Designing a minibinder against a bacterial DUF4440 domain-containing protein

Target sequence: MNDLDLIERDRLRALVEADVDRAARLHADDFQLITPSGRVFSKEGYLEAVRSGDIDYALWDPGEIVVRSYGDVAVIRYPSEIAFTVGGTRTPRGRYWHTDLYERHDGRWQVVWSQATGIER

Starting minibinder sequence: SPDLSPEDLRDAMVFAYKRSYRRVRRALARGEPVSEAVKREYLRLAVWYIRHTKSRRAARQARELLRRLFQ

The predicted pose of the binder on its target:
């Protein structure tokens, strides 16, 4: 099993559990999330939203995670099923493709870019 | 269809638990009283959540807050 497969699954668990201290260690300081709607979140903005419940996950279930590694840089891709709320507005379970860029610094992998694309139901 | 799937109902329970957890934790951190109704709601949701979560850490957090709430 690739290290990044385990790391990504851990990152998703931290987000679902709203364990923002653990999540902070897995996100680079210059992290950006691009949502299916094209919104951009910084690390600080995203993790505060997760902490407060403004972005809240009931489920984030990844499928097979494909990893392409290039030394201290890697790209991962996987489909997932997600149930979440934003600002208290509930979204039914949906499916998404994820493409994430990881960088390794000082022996630690952190996600730098995460982008999600909705899959038609 | 207006019918909720079993999955949608389960997700609603997780969201309800998480809202209740945050509400209780915030009140305790501020030293604010927690009404009996809010305590009973948390107990019901936390018992459900502990049985359904695969995360040992999340289950421990739920139980820890129960202990604080009902000391």
């Amino acid at each position: 099993m690739n290290d990044l497969d385990l790391i990504e699954r851990d990152r998703l668990r931290a987000l679902v559990e709203a364990d923002v201290d653990r999540a902070a260690r897995l996100h680079a300081d210059d992290f950006q999330l691009i949502t299916p709607s094209g919104r951009v979140f910084s690390k600080e903005g995203y993790l505060e939203a997760v902490r407060s419940g403004d972005i809240d996950y009931a489920l984030w279930d990844p499928g097979e995670i494909v990893v392409r590694s290039y030394g201290d840089v890697a790209v991962i891709r996987y489909p997932s099923e997600i149930a979440f709320t934003v600002g208290g507005t509930r979204t039914p379970r949906g499916r998404y493709w994820h493409t994430d860029l990881y960088e390794r610094h000082d022996g630690r992998w952190q996600v730098v870019w995460s982008q999600a694309t909705g899959i038609e139901r | 269809s207006p019918d909720l799937s079993p999955e949608d109902l389960r997700d609603a329970m997780v969201f309800a638990y998480k809202r209740s957890y945050r509400r209780v934790r915030r009140a305790l951190a501020r030293g604010e009283p927690v009404s009996e109704a809010v305590k009973r709601e948390y107990l019901r949701l936390a018992v459900w959540y502990i049985r359904h979560t695969k995360s040992r850490r999340a289950a421990r957090q739920a139980r820890e807050l129960l202990r604080r709430l009902f000391q």

The site spanned target strands carrying Asp56, Ala58, Ala83, Thr85 and Arg90, a loop carrying Arg93, and helical patches around Glu17 and Val50. The binder's first helix lay across the strands, while its third approached target Glu17 and Asp19. All complexes were modelled, so both the structures and the binding outcomes were predictions rather than measurements. Each design mutated the best binder so far, called the template, and was compared with it.

Design 1 changed Phe15 to Ile and Arg22 to Gln in the first helix. Phe15 had packed against target Tyr57, Ala58, Ala83, Phe84, Thr85 and Arg90. Arg22 had formed a salt bridge with target Asp56 and hydrogen bonds to the Val50 and Arg51 backbone. The modelled interaction became much weaker, with no reliable pose. Losing either the broad ring or the long cation could have been responsible.

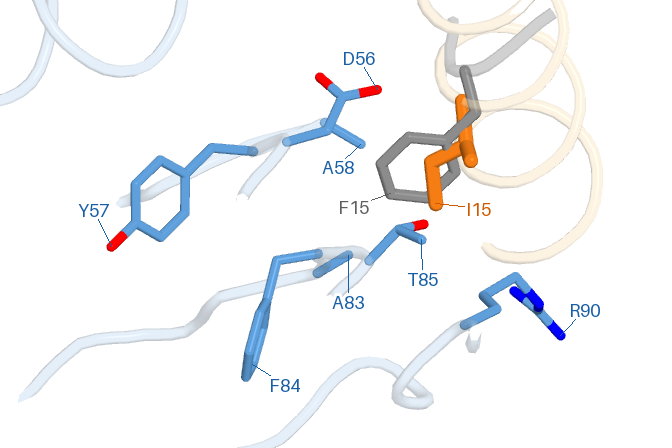
Phe15 to Ile near target Ala58, Ala83 and Thr85, with the old side chain gray, the new one orange and target residues blue. Here and below, any dashes link polar atoms that lie close in one sampled model; some don't hold up in repeat predictions, and the text doesn't count them.

Design 2 changed Lys18 to His. This first-helix lysine had paired with target Asp56 and hydrogen-bonded to the backbone of Val16 and Tyr57. Predicted binding fell sharply, and the placement became uncertain. Histidine, shorter and mostly uncharged, probably could not bridge those partners.

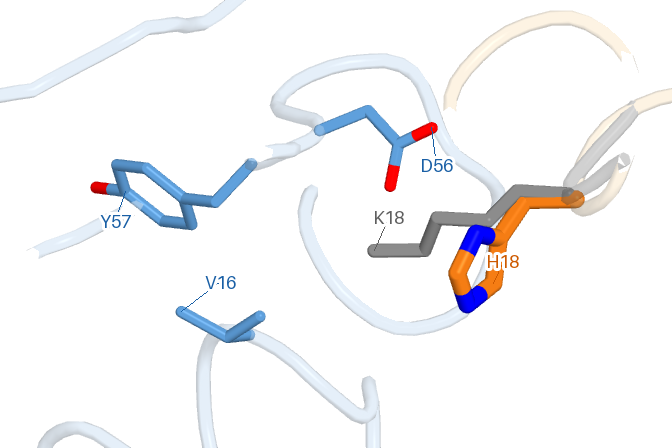
Lys18 to His, overlaid on the template's pose, with target Val16, Asp56 and Tyr57.

Design 3 combined Asp8 to Leu in the first helix with Arg57 to Lys in the third. Asp8 had formed a salt bridge with target Arg90, and Arg57 had paired with target Glu17 and Asp19. The pair was predicted to bind far more weakly and had no dependable pose. Leucine removed a charge and lysine offered fewer hydrogen bonds, but their effects could not be separated.

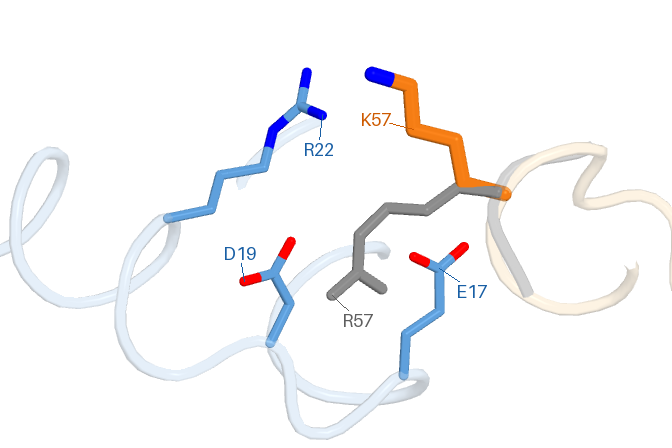
Arg57 to Lys, overlaid on the template's pose, with target Glu17, Asp19 and Arg22.

In design 4, Lys18 to Met and Arg22 to Tyr replaced both partners of target Asp56. The modelled interaction weakened, and no convincing arrangement emerged. The new residues kept bulk but lacked charge, suggesting that this aspartate and the nearby backbone carbonyls needed cations.

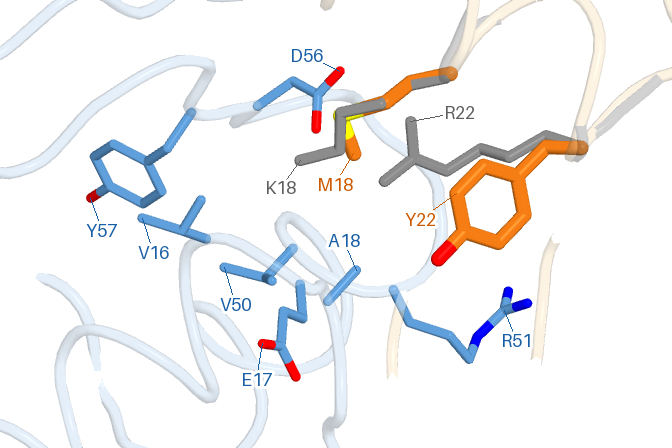
Lys18 to Met and Arg22 to Tyr, overlaid on the template's pose, with target Val16, Val50 and Asp56.

Design 5 changed Asp11 to Trp and Ser55 to His. Asp11, in the first helix, had rested against target Ala58 and Ala83 while pairing with Arg93. Ser55, in a loop, had hydrogen-bonded to target Glu17. This binder was predicted to bind much more weakly, and its position was unresolved. Either larger residue may have crowded a snug polar contact.

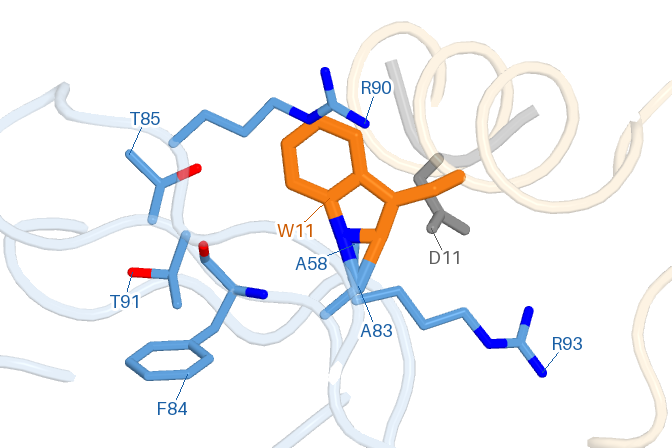
Asp11 to Trp beside target Ala58, Ala83 and Arg93.

Design 6 paired Glu7 to Ala with Glu64 to Arg. Glu7, early in the first helix, had formed a salt bridge with target Arg93 but also lay near the like-charged Glu81. Glu64, in the third helix, had no stable partner on the target. The modelled interaction got weaker, leaving no trustworthy pose. The lost bridge or the shift toward positive charge might have contributed.

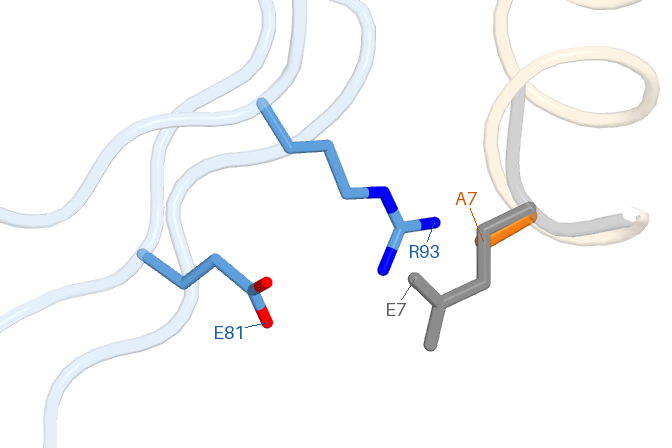
Glu7 to Ala near target Glu81 and Arg93.

Design 7 changed Phe15, the ring lying on the target's strands, to Leu, and Glu36, a second-helix residue without lasting target contact, to Pro. It was predicted to bind more tightly and became the template. Leu15 packed against target Asp56, Ala58, Thr85 and Arg90, while Pro36 stayed clear. Binder Arg22 lost its backbone hydrogen bonds but kept its salt bridge. Leucine may have fitted better, or proline may have steadied the start of its helix. Either way, the ring was dispensable.

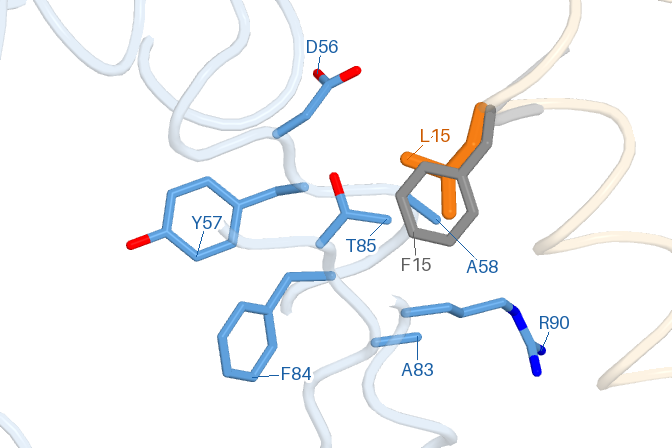
Phe15 to Leu among target Asp56, Ala58, Thr85 and Arg90.

Design 8 combined Arg22 to Gln with Arg57 to Glu. These arginines had paired with target Asp56 and Asp19, respectively. The modelled interaction was far weaker, with no settled pose. Neither bridge could survive, and Glu57 would probably have been repelled by the acidic patch it faced.

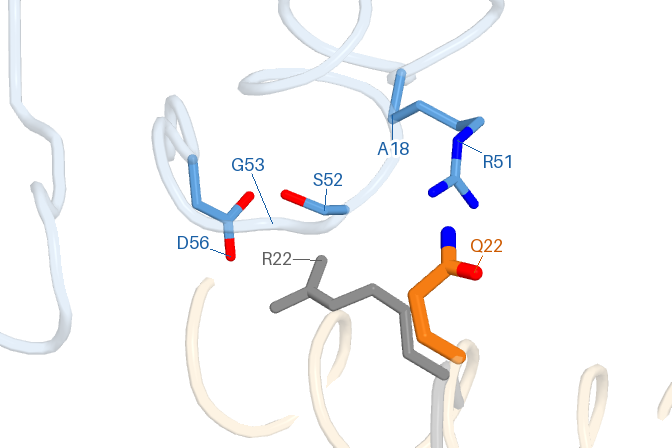
Arg22 to Gln near target Gly53 and Asp56.

Design 9 joined Ala12 to Pro with Arg22 to Gln. Ala12 had only grazed target Arg90, whereas binder Arg22 had touched target Gly53 and paired with Asp56. Predicted binding dropped steeply, and the binder could not be placed reliably. Proline may have disrupted the first helix, although Gln22 had now appeared in three heavy losses, never alone.

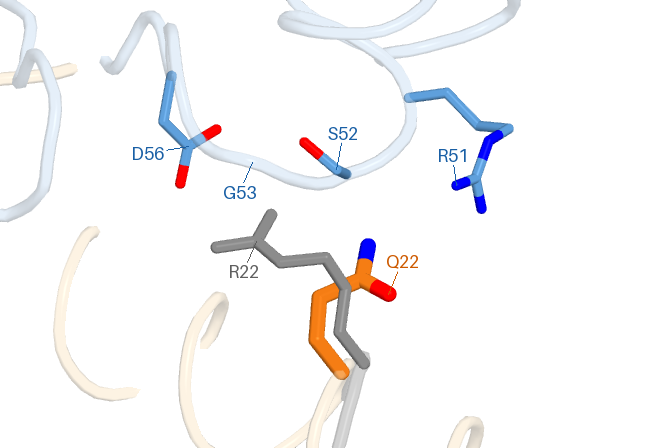
Arg22 to Gln, overlaid on the template's pose, with target Ser52, Gly53 and Asp56.

Design 10 changed only Asp8 to Ser, replacing a salt-bridge partner of target Arg90. The modelled interaction was essentially unchanged, and the template was kept. Ser8 hardly reached that arginine, while binder Arg22 regained its hydrogen bonds to the target backbone. The charge at position 8 therefore appeared optional.

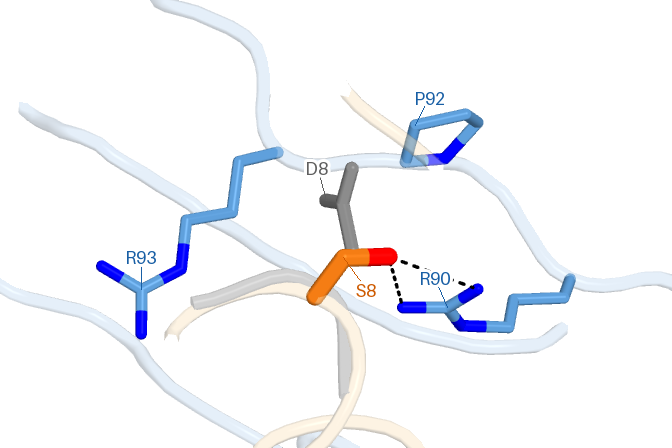
Asp8 to Ser near target Arg90, Pro92 and Arg93.

Design 11 changed Gln61, a third-helix residue with no persistent target contact, to Arg. The modelled interaction grew stronger, making this the new template. Arg61 hydrogen-bonded to the backbone of target Glu17, probably helped by its length and by a charge suited to the acidic surroundings. Meanwhile, binder Arg57 left target Asp19 and packed against target Arg22 despite their like charges, and binder Leu15 lost contact with target Arg90.

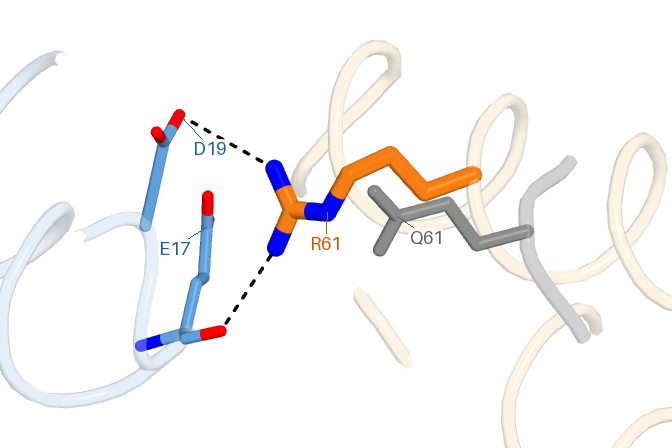
Gln61 to Arg beside target Glu17 and Asp19.

Design 12 combined Asp8 to Ser with Arg57 to Tyr. In this template Asp8 only brushed target Arg90, and Arg57 lay against target Arg22. The variant was predicted to bind more weakly, even though Ser8 hydrogen-bonded to target Arg90 and Tyr57 packed on target Asp19. Since Ser8 had been neutral earlier, losing the cation at position 57 was the likelier cause.

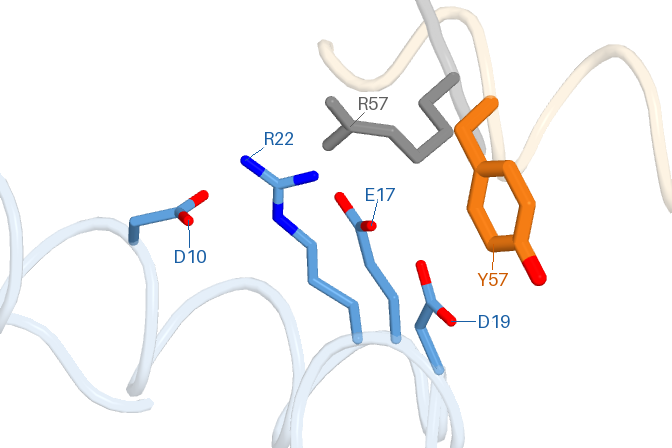
Arg57 to Tyr among target Asp10, Glu17, Asp19 and Arg22.

Design 13 changed Glu7 to Leu and Arg61 to Tyr, replacing the partners of target Arg93 and the Glu17 backbone. A weaker modelled interaction resulted. Leu7 still packed on target Arg93, but Tyr61 made only glancing contact with target Asp19. Given design 11, the missing Arg61 hydrogen bond was a plausible cause, though Leu7 could have contributed.

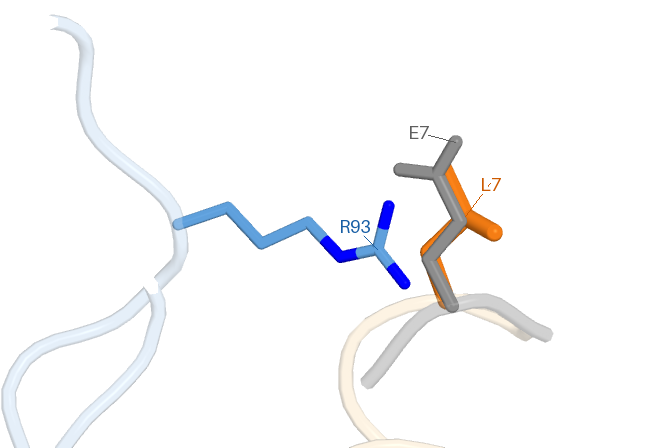
Glu7 to Leu beside target Arg93.

Design 14 changed Glu7 to Ala and Ala12 to Leu. Glu7 had sat between target Arg93 and Glu81, and Ala12 had scarcely reached target Arg90. This binder was predicted to bind more tightly and took over as the template. Ala7 retained packing on target Arg93, and Leu12 packed against Arg90, whose long side chain offers some nonpolar surface. That packing, relief of repulsion from target Glu81, or both may have helped. Ala7 had also appeared in design 6, so its value apparently depended on the accompanying residues.

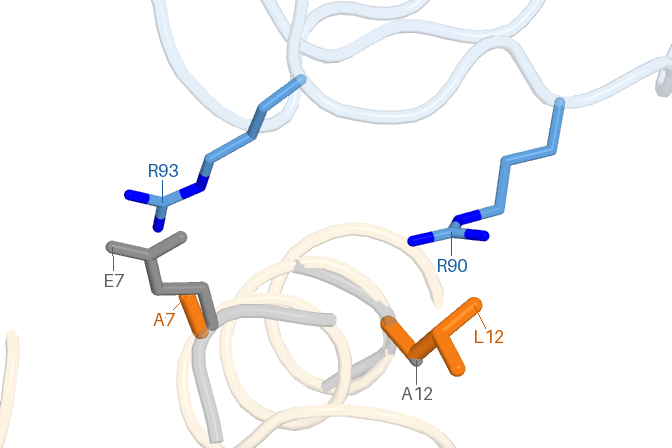
Glu7 to Ala and Ala12 to Leu beside target Arg90 and Arg93.

Design 15 changed Arg25 to Lys in the first helix and Gln71 to Ser at the C terminus. Neither original residue had consistently touched the target. Predicted binding stayed about level, so the template remained. Both replacements were polar and likewise made no steady contact.

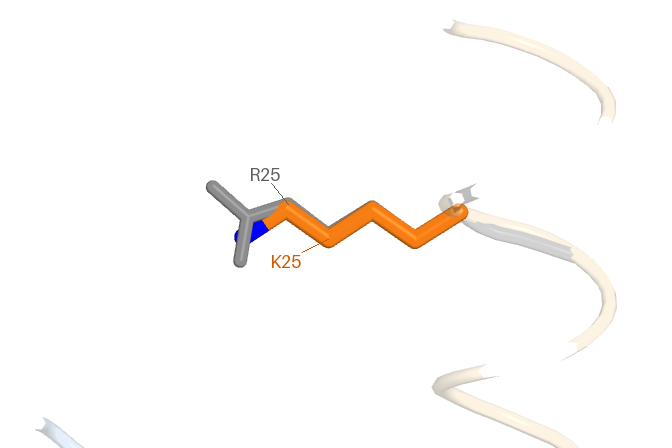
Arg25 to Lys, with no target residue close enough to draw.

Design 16 tested Gln71 to Ser alone, at the binder's free end. The modelled interaction held steady, and the mutation was not kept. Ser71 engaged nothing on the target, consistent with an indifferent position.

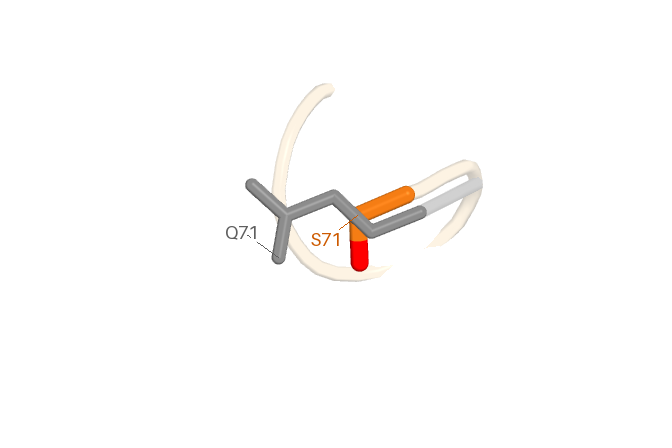
Gln71 to Ser, with no target residue near enough to show.

Design 17 changed Glu32 to Arg in a loop and Val38 to Asp in the second helix, both outside the interface. The binder was predicted to bind more weakly. Neither new residue gained a target partner, so contacts did not explain the loss. Aspartate, a poor helix former, may have unsettled the fold.

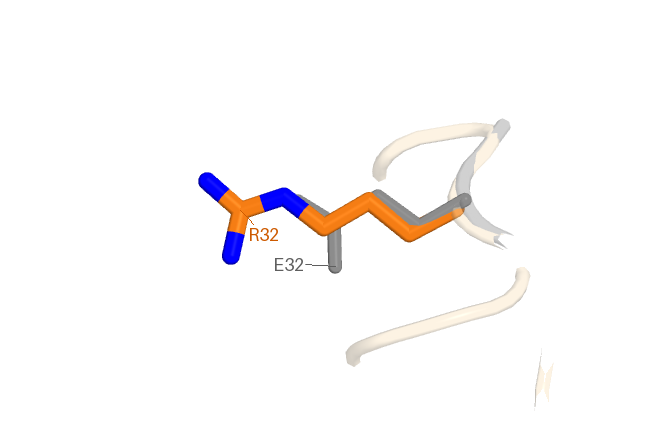
Glu32 to Arg, with no target residue within drawing range.

Design 18 combined Tyr21 to Arg in the first helix with Glu32 to Arg. Neither old residue had a lasting target contact. The modelled interaction weakened greatly. Arg21 hydrogen-bonded to the backbone of target Glu17, while binder Arg61 lost that bond and paired with target Asp19. Binder Arg22 also lost its bonds to the target's Val50 and Arg51 backbone. Arg21 may have displaced a better arrangement, but Arg32, shared with design 17, was also suspect.

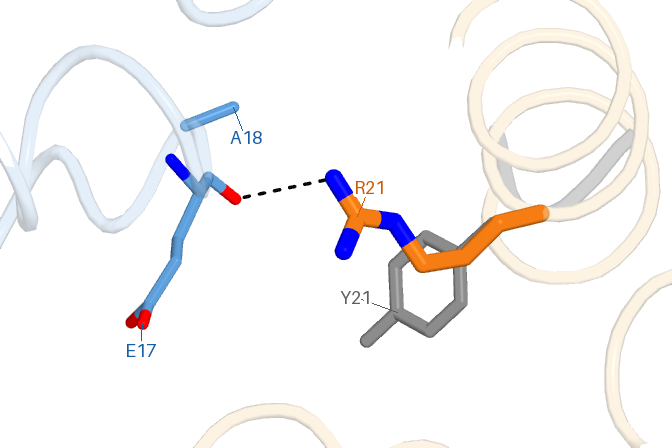
Tyr21 to Arg beside target Glu17 and Ala18.

The best binder overall was design 14, carrying Glu7 to Ala, Ala12 to Leu, Phe15 to Leu, Glu36 to Pro and Gln61 to Arg. It was predicted to bind far more tightly than the starting binder, with a confidently modelled interface.

Final sequence: SPDLSPADLRDLMVLAYKRSYRRVRRALARGEPVSPAVKREYLRLAVWYIRHTKSRRAARRARELLRRLFQ

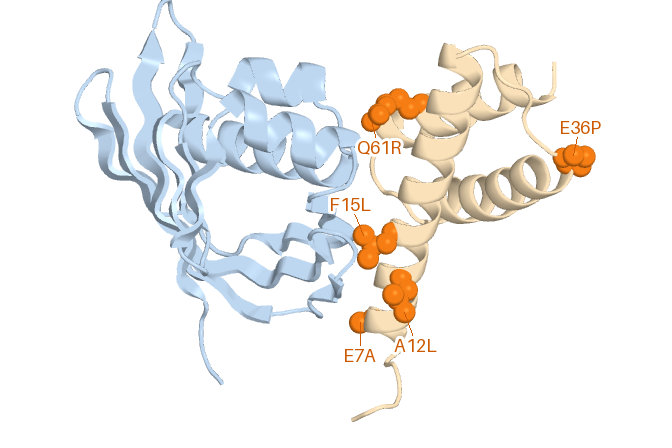
The final complex, with the target pale blue, the binder pale orange and side chains that differ from the start as orange spheres.

The predictions favored long cations at binder positions 18 and 22, where lysine and arginine shared target Asp56 and bonded to the target backbone. They also favored Arg61 reaching the backbone of target Glu17, with Arg57 and Ser55 retained nearby. Along the target's strands, the preferred binder placed Val14 and Leu15 over Ala58, Leu12 against Arg90, and Asp11 and a small Ala7 beside Arg93. Position 8 accepted aspartate or serine. Much of this evidence came from paired mutations, and only Lys18 and Arg61 were shown to matter individually. The models argued against neutralizing the partners of target Asp56 and, less directly, against bulk at binder position 11, acid at 57, proline within the first helix, and new charges at 21, 32 or 38.